# Nanobody swaps against bacterial L-rhamnose mutarotase

Target, L-rhamnose mutarotase: MARFGFKMQLRSEDVIEEYERLHRAVDADVLEAHTRSGISNYSIFRSGLDLFARLEADDPHASIAKLKSEPVMEGWFAKTNPLMAVDENNTPKMTEIPEIFYMA

Starting nanobody, numbered sequentially along the chain: QVQLQESGGGLVQAGGSLRLSCTTSGFTFGDLVVSWFRQAPGEEREFVGRIFAADGDTRYADSVKGRFTISRDNAKNTFYLQMNSLKTEDTAVYYCAATRRSNLQLYWGQGTQVTVSS

Folding the sequences together gives this model.
Amino acid sequence: MARFGFKMQLRSEDVIEEYERLHRAVDADVLEAHTRSGISNYSIFRSGLDLFARLEADDPHASIAKLKSEPVMEGWFAKTNPLMAVDENNTPKMTEIPEIFYMA
Amino acid sequence: QVQLQESGGGLVQAGGSLRLSCTTSGFTFGDLVVSWFRQAPGEEREFVGRIFAADGDTRYADSVKGRFTISRDNAKNTFYLQMNSLKTEDTAVYYCAATRRSNLQLYWGQGTQVTVSS
């Protein structure tokens, strides 16, 4: 299992409540898609508009690609993508960040 | 914009070999992670393997380990899936897909059909 960190950003303060509401009751089929893709120990932390996430997988890049290929995820992203800040290509920001410290 | 195009699919007998290509454009080279997927009729997409463009590091699904090899040609912005010892269960549409480490959004090619006859 490898640890993997990434950051995202909400587009404005007025979407914070909706973003958190969606994550309090994630649909079971969306959770199953994450597990099926080999993802575990997945947390999202928020500070202002910034989102910091970590997950574990044997191969995080493969697992993220597999997750994003799942048809069930289209419905979920239709709910969350409109809440996100976008990059220069008008796609939601999702940037890998390095782990600089770990203690078991 | 990231753009991906697969080629090299076709009909091949079991035990044979085939090489697929994925030509990419619109990238910063060292940022790219390329994955291969396949989808047989009536089945979900299956992960085949992936390669990091920067260092060539690869990982494979268990179902293809030892038979399939992913490689890259940096000068041509092209990635390859070499498929050896093909089996009828390898019949599928094969897709290349890419993410960037700077943005993990997934981009897909259009797919290329591989048919393995007995």
């Amino acid at each position: 299992m490898a640890r993997f960190g990434f950051k995202m950003q909400l587009r404005s303060e007025d979407v914070i409540e909706e973003y958190e509401r969606l994550h309090r009751a994630v649909d079971a089929d969306v959770l199953e898609a994450h597990t099926r893709s080999g993802i575990s120990n997945y947390s999202i932390f928020r500070s202002g508009l910034d989102l910091f996430a970590r997950l574990e997988a044997d191969d995080p890049h493969a697992s993220i690609a597999k997750l994003k290929s799942e048809p069930v995820m289209e419905g979920w992203f239709a709910k969350t993508n409109p809440l996100m800040a976008v990059d220069e290509n008008n796609t939601p920001k999702m940037t890998e960040i390095p782990e600089i410290f770990y203690m078991a | 914009q990231v753009q991906l195009q697969e080629s090299g699919g076709g009909l091949v007998q079991a035990g044979g070999s085939l090489r697929l290509s994925c030509t990419t454009s619109g990238f910063t080279f060292g940022d790219l992670v390329v994955s291969w997927f396949r989808q047989a009729p009536g089945e979900e997409r299956e992960f085949v393997g992936r390669i990091f463009a920067a260092d060539g590091d690869t990982r494979y699904a268990d179902s293809v380990k030892g038979r399939f090899t992913i490689s890259r040609d940096n000068a041509k912005n092209t990635f390859y899936l070499q498929m050896n010892s093909l089996k009828t269960e390898d019949t599928a549409v094969y897709y290349c897909a890419a993410t960037r480490r700077s943005n993990l959004q997934l981009y897909w090619g259009q797919g290329t059909q591989v048919t393995v006859s007995s």

All structures and binding outcomes here are computed predictions, not measurements.

## Trial 1: R100N+S102T+L106K

Relative to the starting design, R100N+S102T+L106K is predicted to strongly disfavor complex formation. Originally, binder Arg100 forms a salt bridge with target Asp87, the binder's Ser102 backbone hydrogen-bonds to target Thr95, and binder Leu106 rests against target Ala65 and Lys68. The variant cannot be placed reliably, but losing a charge pair and bringing two lysines together could both hurt.

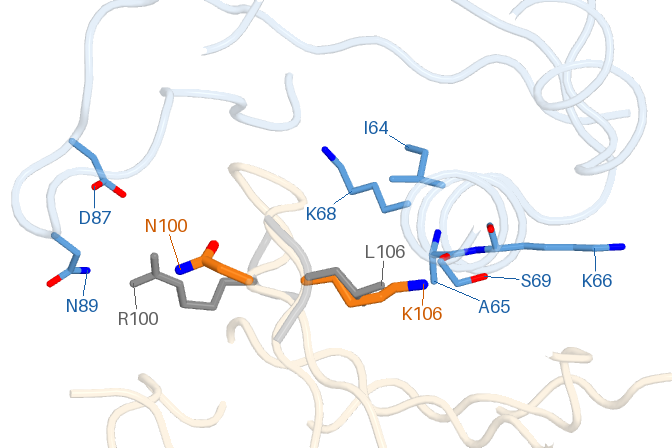
L106K and R100N overlaid on the earlier pose near target Ala65, Lys68 and Asp87, with old side chains gray, new ones orange and target residues blue. In every panel, a dashed line is a polar contact in that particular model; only those that persist from model to model count as bonds in the text.

## Trial 2: N103S+L106F

If N103S+L106F is tested, it should come out far behind the starting design. Binder Asn103 hydrogen-bonds to target Asp87 and the target's Pro92 backbone. Serine may be too short to do this, and phenylalanine too bulky for the helix surface at target Ala65, though the variant's binding geometry is uncertain.

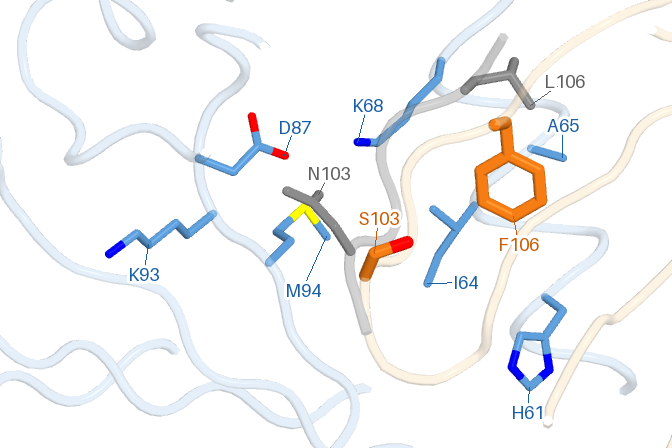
L106F and N103S near target Ile64, Ala65, Lys68 and Asp87.

## Trial 3: R50Y+S102K+L104D

The predicted effect of R50Y+S102K+L104D on binding, judged against the starting design, is a large reduction. Binder Arg50 pairs with target Asp59, while binder Leu104 nestles against target Phe4, Phe6 and Met94. No dependable complex emerges, but putting a charged aspartate on that hydrophobic patch is probably costly.

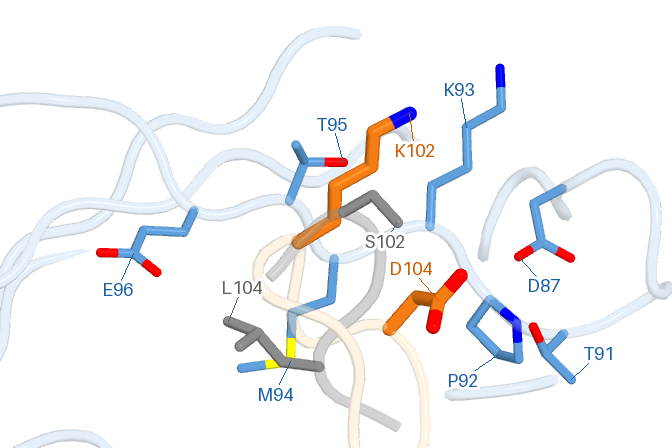
L104D and S102K overlaid on the earlier pose near target Met94, Thr95 and Glu96.

## Trial 4: R101N+N103M+Q105S

For the R101N+N103M+Q105S variant, predicted affinity declines sharply from the starting design. Binder Arg101 holds target Glu96 through a salt bridge and a backbone hydrogen bond, and binder Gln105 meets target Thr91 and Pro92. The swaps remove a charge and alter hydrogen-bonding groups along CDR3, which may be why the model finds no convincing placement.

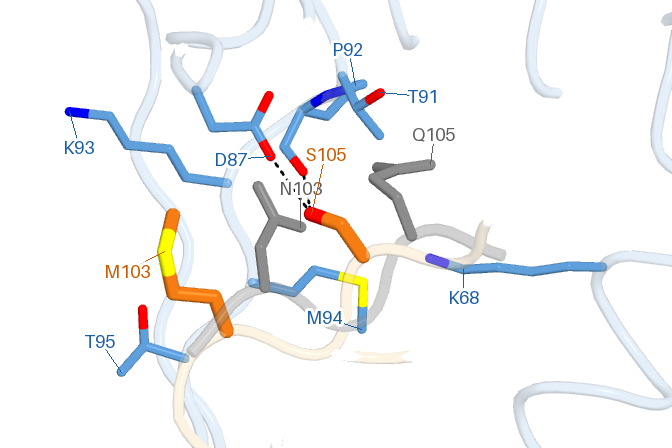
N103M and Q105S near target Asp87, Thr91 and Pro92.

## Trial 5: R50Y+R101K+N103E

Relative to the starting design, still the best design so far, R50Y+R101K+N103E is predicted to strongly disfavor complex formation. The new contacts cannot be established. Tyrosine cannot keep the salt bridge to target Asp59, and binder Glu103 would plausibly be repelled by target Asp87.

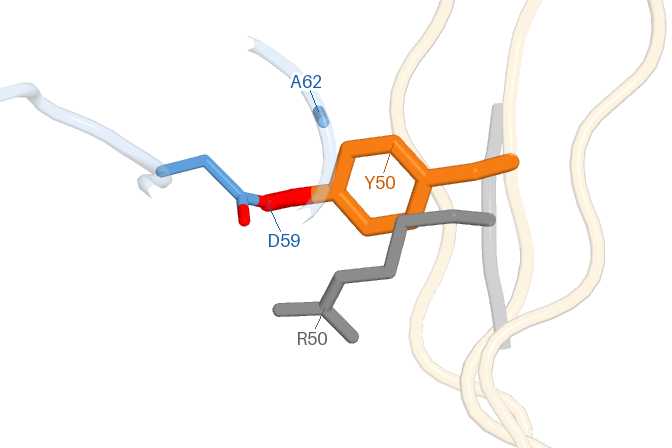
R50Y beside target Asp59 and Ala62.

## Trial 6: T99S+R100T+Q105N

If tested, T99S+R100T+Q105N should come out ahead of the starting design, and all three swaps carry forward. The shorter amide of binder Asn105 gains a hydrogen bond to target Thr91 and keeps the one to the target's Pro92 backbone, which binder Asn103 now releases. Binder Thr100 gives up the salt bridge to target Asp87, so that pair appears dispensable. Binder position 99 makes no lasting contact either way. The new bond may help, but no swap is isolated.

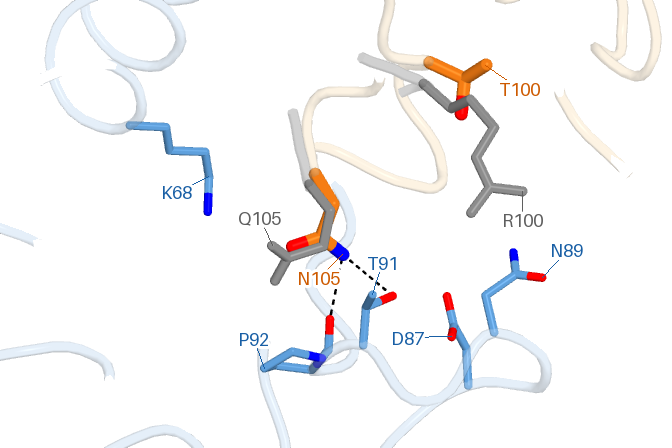
Q105N and R100T near target Asp87, Thr91 and Pro92.

## Trial 7: N103V+L106I

The modelled effect of N103V+L106I on binding, judged against the best design so far, is a large reduction. Binder Asn103 only grazes target Asp87 and Met94, and valine makes no stable contact. Binder Ile106 keeps leucine's partners, while contacts elsewhere are both gained and lost. These changes explain little; perhaps asparagine helps shape the loop.

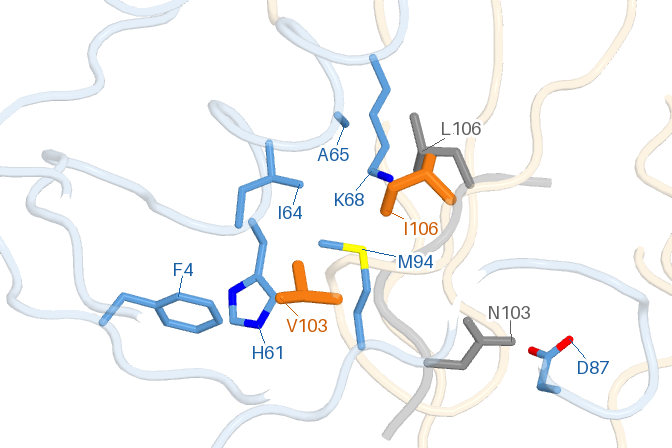
L106I and N103V near target Ala65, Lys68, Asp87 and Met94.

## Trial 8: V33I+A54S+L106F

For V33I+A54S+L106F, predicted affinity falls far below that of the best design so far. Binder Ile33 still touches target His61, and binder Ser54 stays off the interface. Binder Phe106 keeps target Ala65 but trades target Lys68 for Ile64. As in trial 2, the ring may fit this helix poorly.

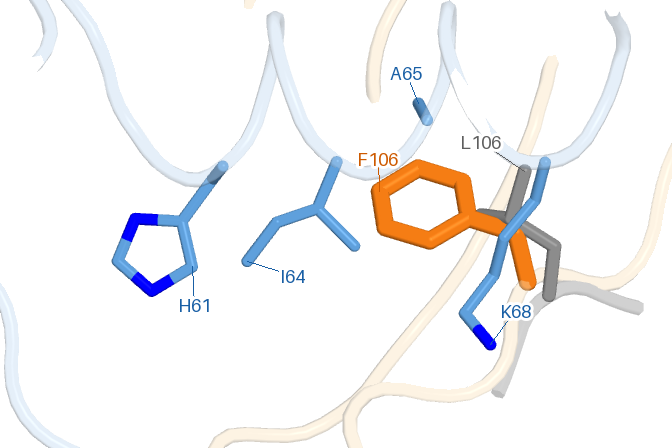
L106F near target His61, Ile64, Ala65 and Lys68.

## Trial 9: F52L+S102N+Y107K

Relative to the best design so far, F52L+S102N+Y107K is predicted to disfavor complex formation. Binder Leu52 still meets target His61, and binder Asn102 retains the backbone bond to target Thr95. Binder Lys107 loses tyrosine's glancing contacts with target Asp87, Asn89 and Thr91. Losing the broad surface of either aromatic ring could account for the decline.

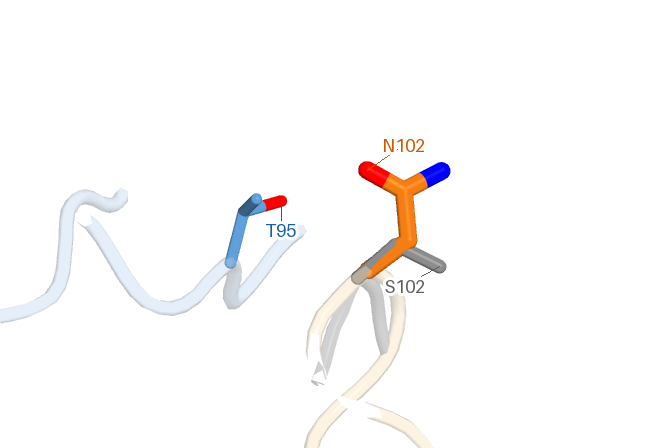
S102N beside target Thr95.

## Trial 10: S35V+L106E

If tested, S35V+L106E should come out about level with the best design so far, and it is not kept. Binder Val35 contacts target Ala62, where serine only brushed target Ala65. Binder Glu106 preserves leucine's packing and adds a salt bridge to target Lys68, while binder Glu44 pairs with target Arg36 and Lys66. Surface salt bridges often barely repay the cost of shedding water, which may apply here.

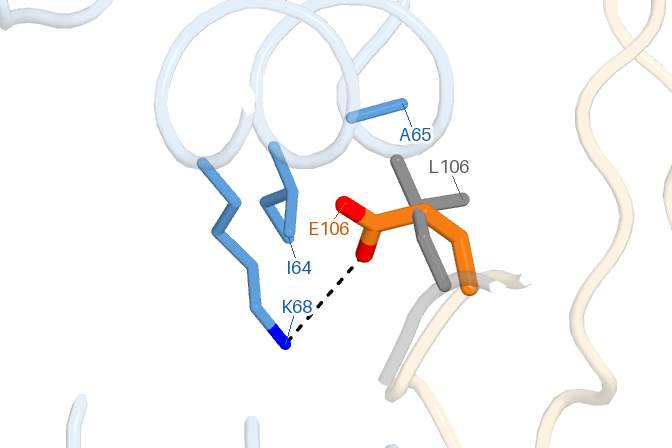
L106E near target Ile64, Ala65 and Lys68.

## Trial 11: F52T+R101K+Y107H

The predicted effect of F52T+R101K+Y107H on binding, against the best design so far, is a large reduction. Target His61 loses both the ring of binder Phe52 and a hydrogen bond from binder Arg101. Binder Lys101 keeps the backbone bond to target Glu96 but, despite its charge, not the salt bridge. Binder His107 merely skims target Asn89. The lost ring and guanidinium group are both plausible causes.

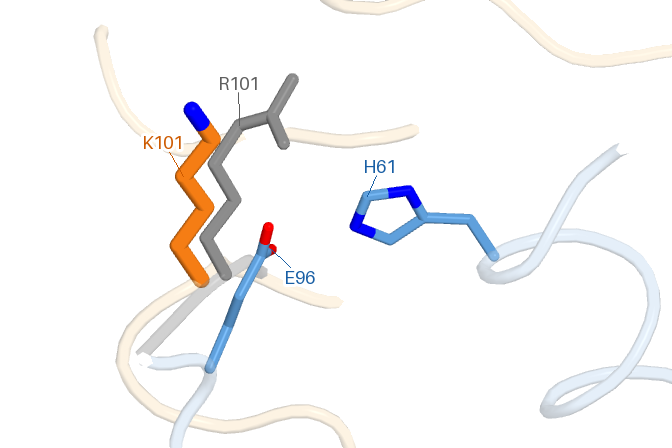
R101K near target His61 and Glu96.

## Trial 12: V33I+R59H

For V33I+R59H, predicted affinity improves over the best design so far, and both swaps carry forward. Binder Ile33 lies against target His61 and binder His59 against target Asp59, as their predecessors did. The gains appear in CDR3: binder Asn103 regains its bond to the target's Pro92 backbone, binder Leu104 reaches target Ile64, and binder Asn105 hydrogen-bonds to target Lys68. The swaps may subtly reseat the nanobody.

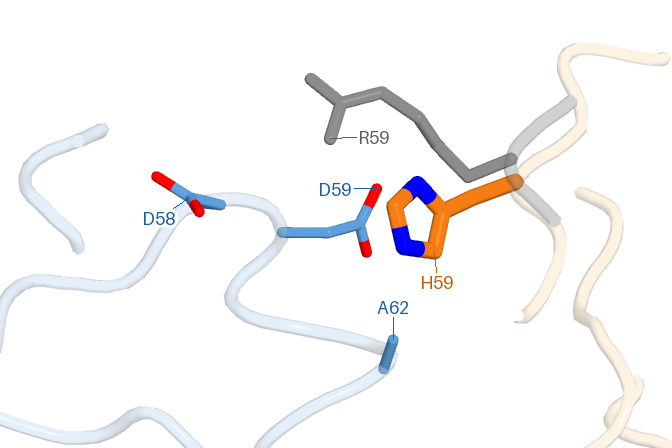
R59H near target Asp58, Asp59 and Ala62.

## Trial 13: R50Y+F52S+S102T

Relative to the best design so far, R50Y+F52S+S102T is expected to strongly disfavor complex formation. Binder Tyr50 touches target Asp59, His61 and Ala62, but replaces the salt bridge with a neutral donor's hydrogen bond. Binder Ser52 loses target His61, while binder Thr102 keeps its backbone bond. New contacts, including some from binder His59 and Tyr107, apparently cannot offset the missing charge and ring.

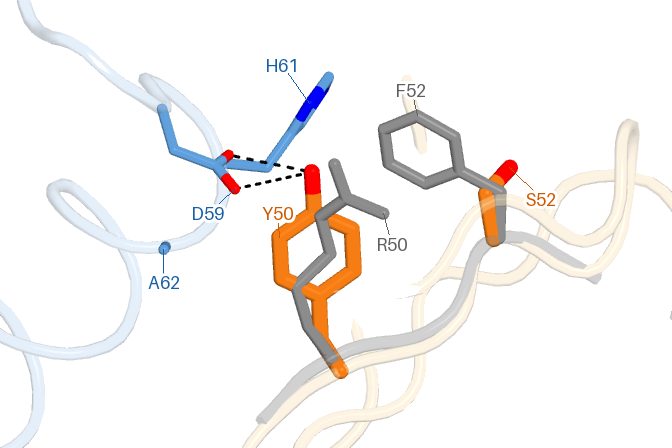
R50Y and F52S near target Asp59, His61 and Ala62.

## Trial 14: H59A+N103V+N105Y

If tested, H59A+N103V+N105Y should come out far behind the best design so far. Binder Ala59 hardly reaches target Asp59, and binder Val103 drops the hydrogen bonds to target Asp87 and Pro92. Binder Tyr105 still leans on target Thr91 but no longer bonds to target Lys68 or Pro92. Binder Leu104 also loses some packing. This polar stretch seems to prefer small amides.

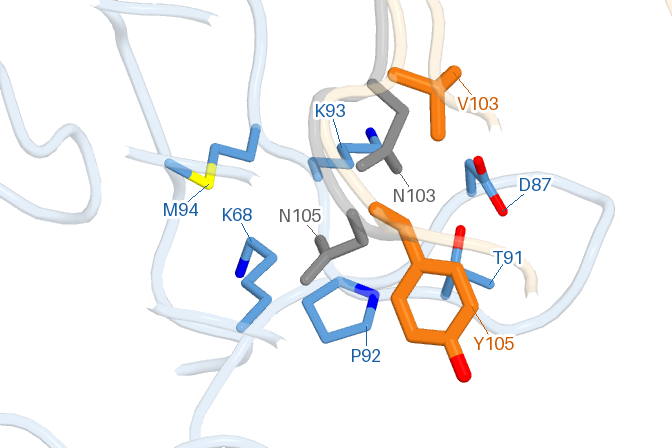
N105Y and N103V near target Lys68, Asp87, Thr91 and Pro92.

## Trial 15: D55N+H59R+L106P

The predicted effect of D55N+H59R+L106P on binding is roughly neutral, so the best design so far stands. Binder Asn55 makes no steady contact, binder Arg59 touches target Asp58 as well as Asp59, and binder Pro106 keeps leucine's partners. Binder Glu44 gains salt bridges to target Arg36 and Lys66, but framework packing shifts and binder Asn103 releases target Pro92. Gains and losses may cancel.

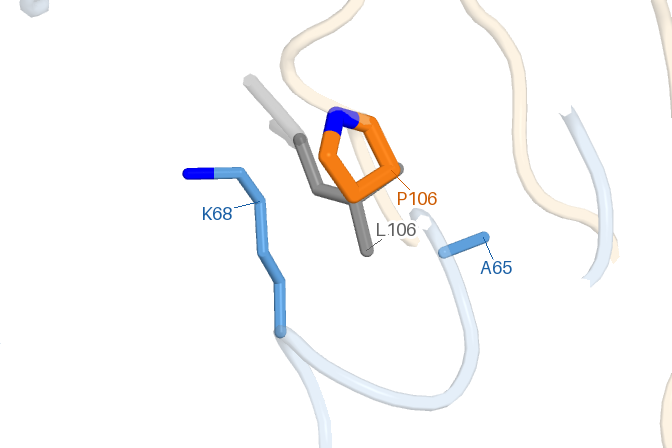
L106P beside target Ala65 and Lys68.

## Trial 16: A54S+H59R

For A54S+H59R, predicted affinity declines from the best design so far. Binder Ser54 has no lasting target partner, and binder Arg59 still rests on target Asp59. However, the CDR3 contacts gained in trial 12 disappear. This suggests that histidine supports them, although A54S may contribute.

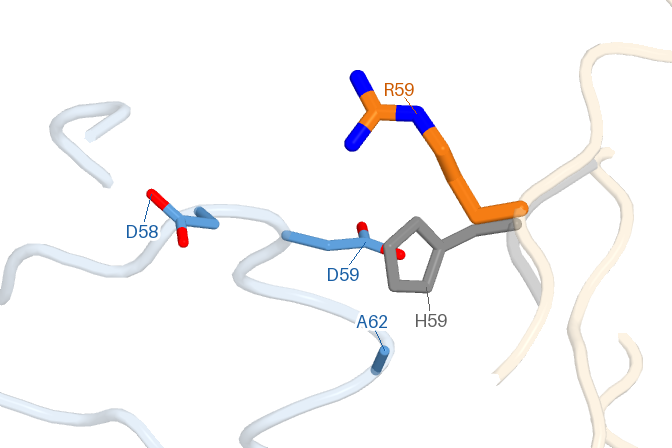
H59R near target Asp58, Asp59 and Ala62.

## Trial 17: G30N+L106P

Relative to the best design so far, G30N+L106P is predicted to favor complex formation, and both swaps are kept. Binder Asn30 makes no stable contact, and binder Pro106 still sits against target Ala65 and Lys68. Binder Glu44 gains salt bridges to target Arg36 and Lys66, and binder Phe37 trades target Ser69 for Ala62. Binder Phe47 leaves target Lys66, and binder Asn103 loses its bond to target Asp87.

Proline may stiffen CDR3 in a useful shape. Still, the same salt bridges appear in neutral trials 10 and 15, so they do not explain the gain by themselves.

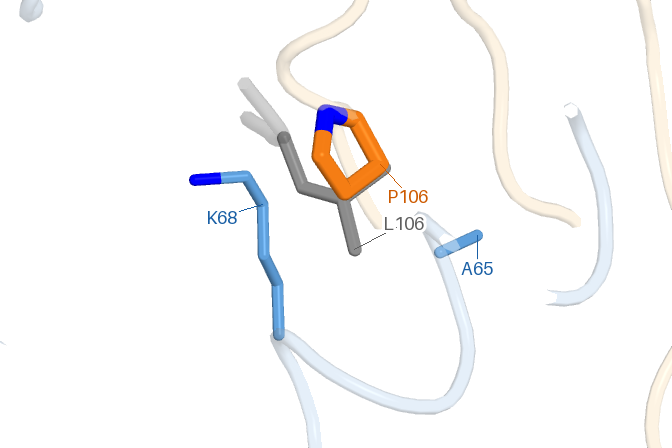
L106P beside target Ala65 and Lys68.

## G30N+V33I+R59H+T99S+R100T+Q105N+L106P

The best design overall, predicted to bind far better than the start, is: QVQLQESGGGLVQAGGSLRLSCTTSGFTFNDLIVSWFRQAPGEEREFVGRIFAADGDTHYADSVKGRFTISRDNAKNTFYLQMNSLKTEDTAVYYCAASTRSNLNPYWGQGTQVTVSS

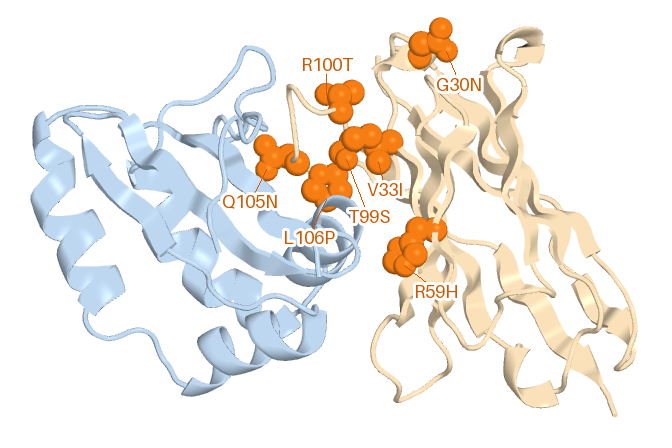
The whole final complex, with the target pale blue, the binder pale orange and side chains that differ from the start as orange spheres.

The predictions favor a CDR3 that hydrogen-bonds through its backbone along target Met94 to Glu96. It carries Arg101 to pair with target Glu96, hydrophobic Leu104 for target Phe4, Phe6 and Met94, and a small amide, Asn105, for target Lys68, Thr91 and Pro92.

Around target Asp59 and His61, they favor the binder's positive Arg50, aromatic Phe52, aliphatic Ile33 and His59. The target helix from Ala62 to Ser69 is covered by binder Phe37, Phe47, Trp108 and compact Pro106, with acidic binder Glu44 facing target Arg36 and Lys66.

Because every trial combines swaps, single-position preferences remain inferences. The predictions argue against replacing binder Asn103, even though its contacts come and go. They also suggest avoiding, in the binder, tyrosine at 50 or 105, a non-aromatic residue at 52, lysine or asparagine at 101, aspartate at 104, and phenylalanine or lysine at 106.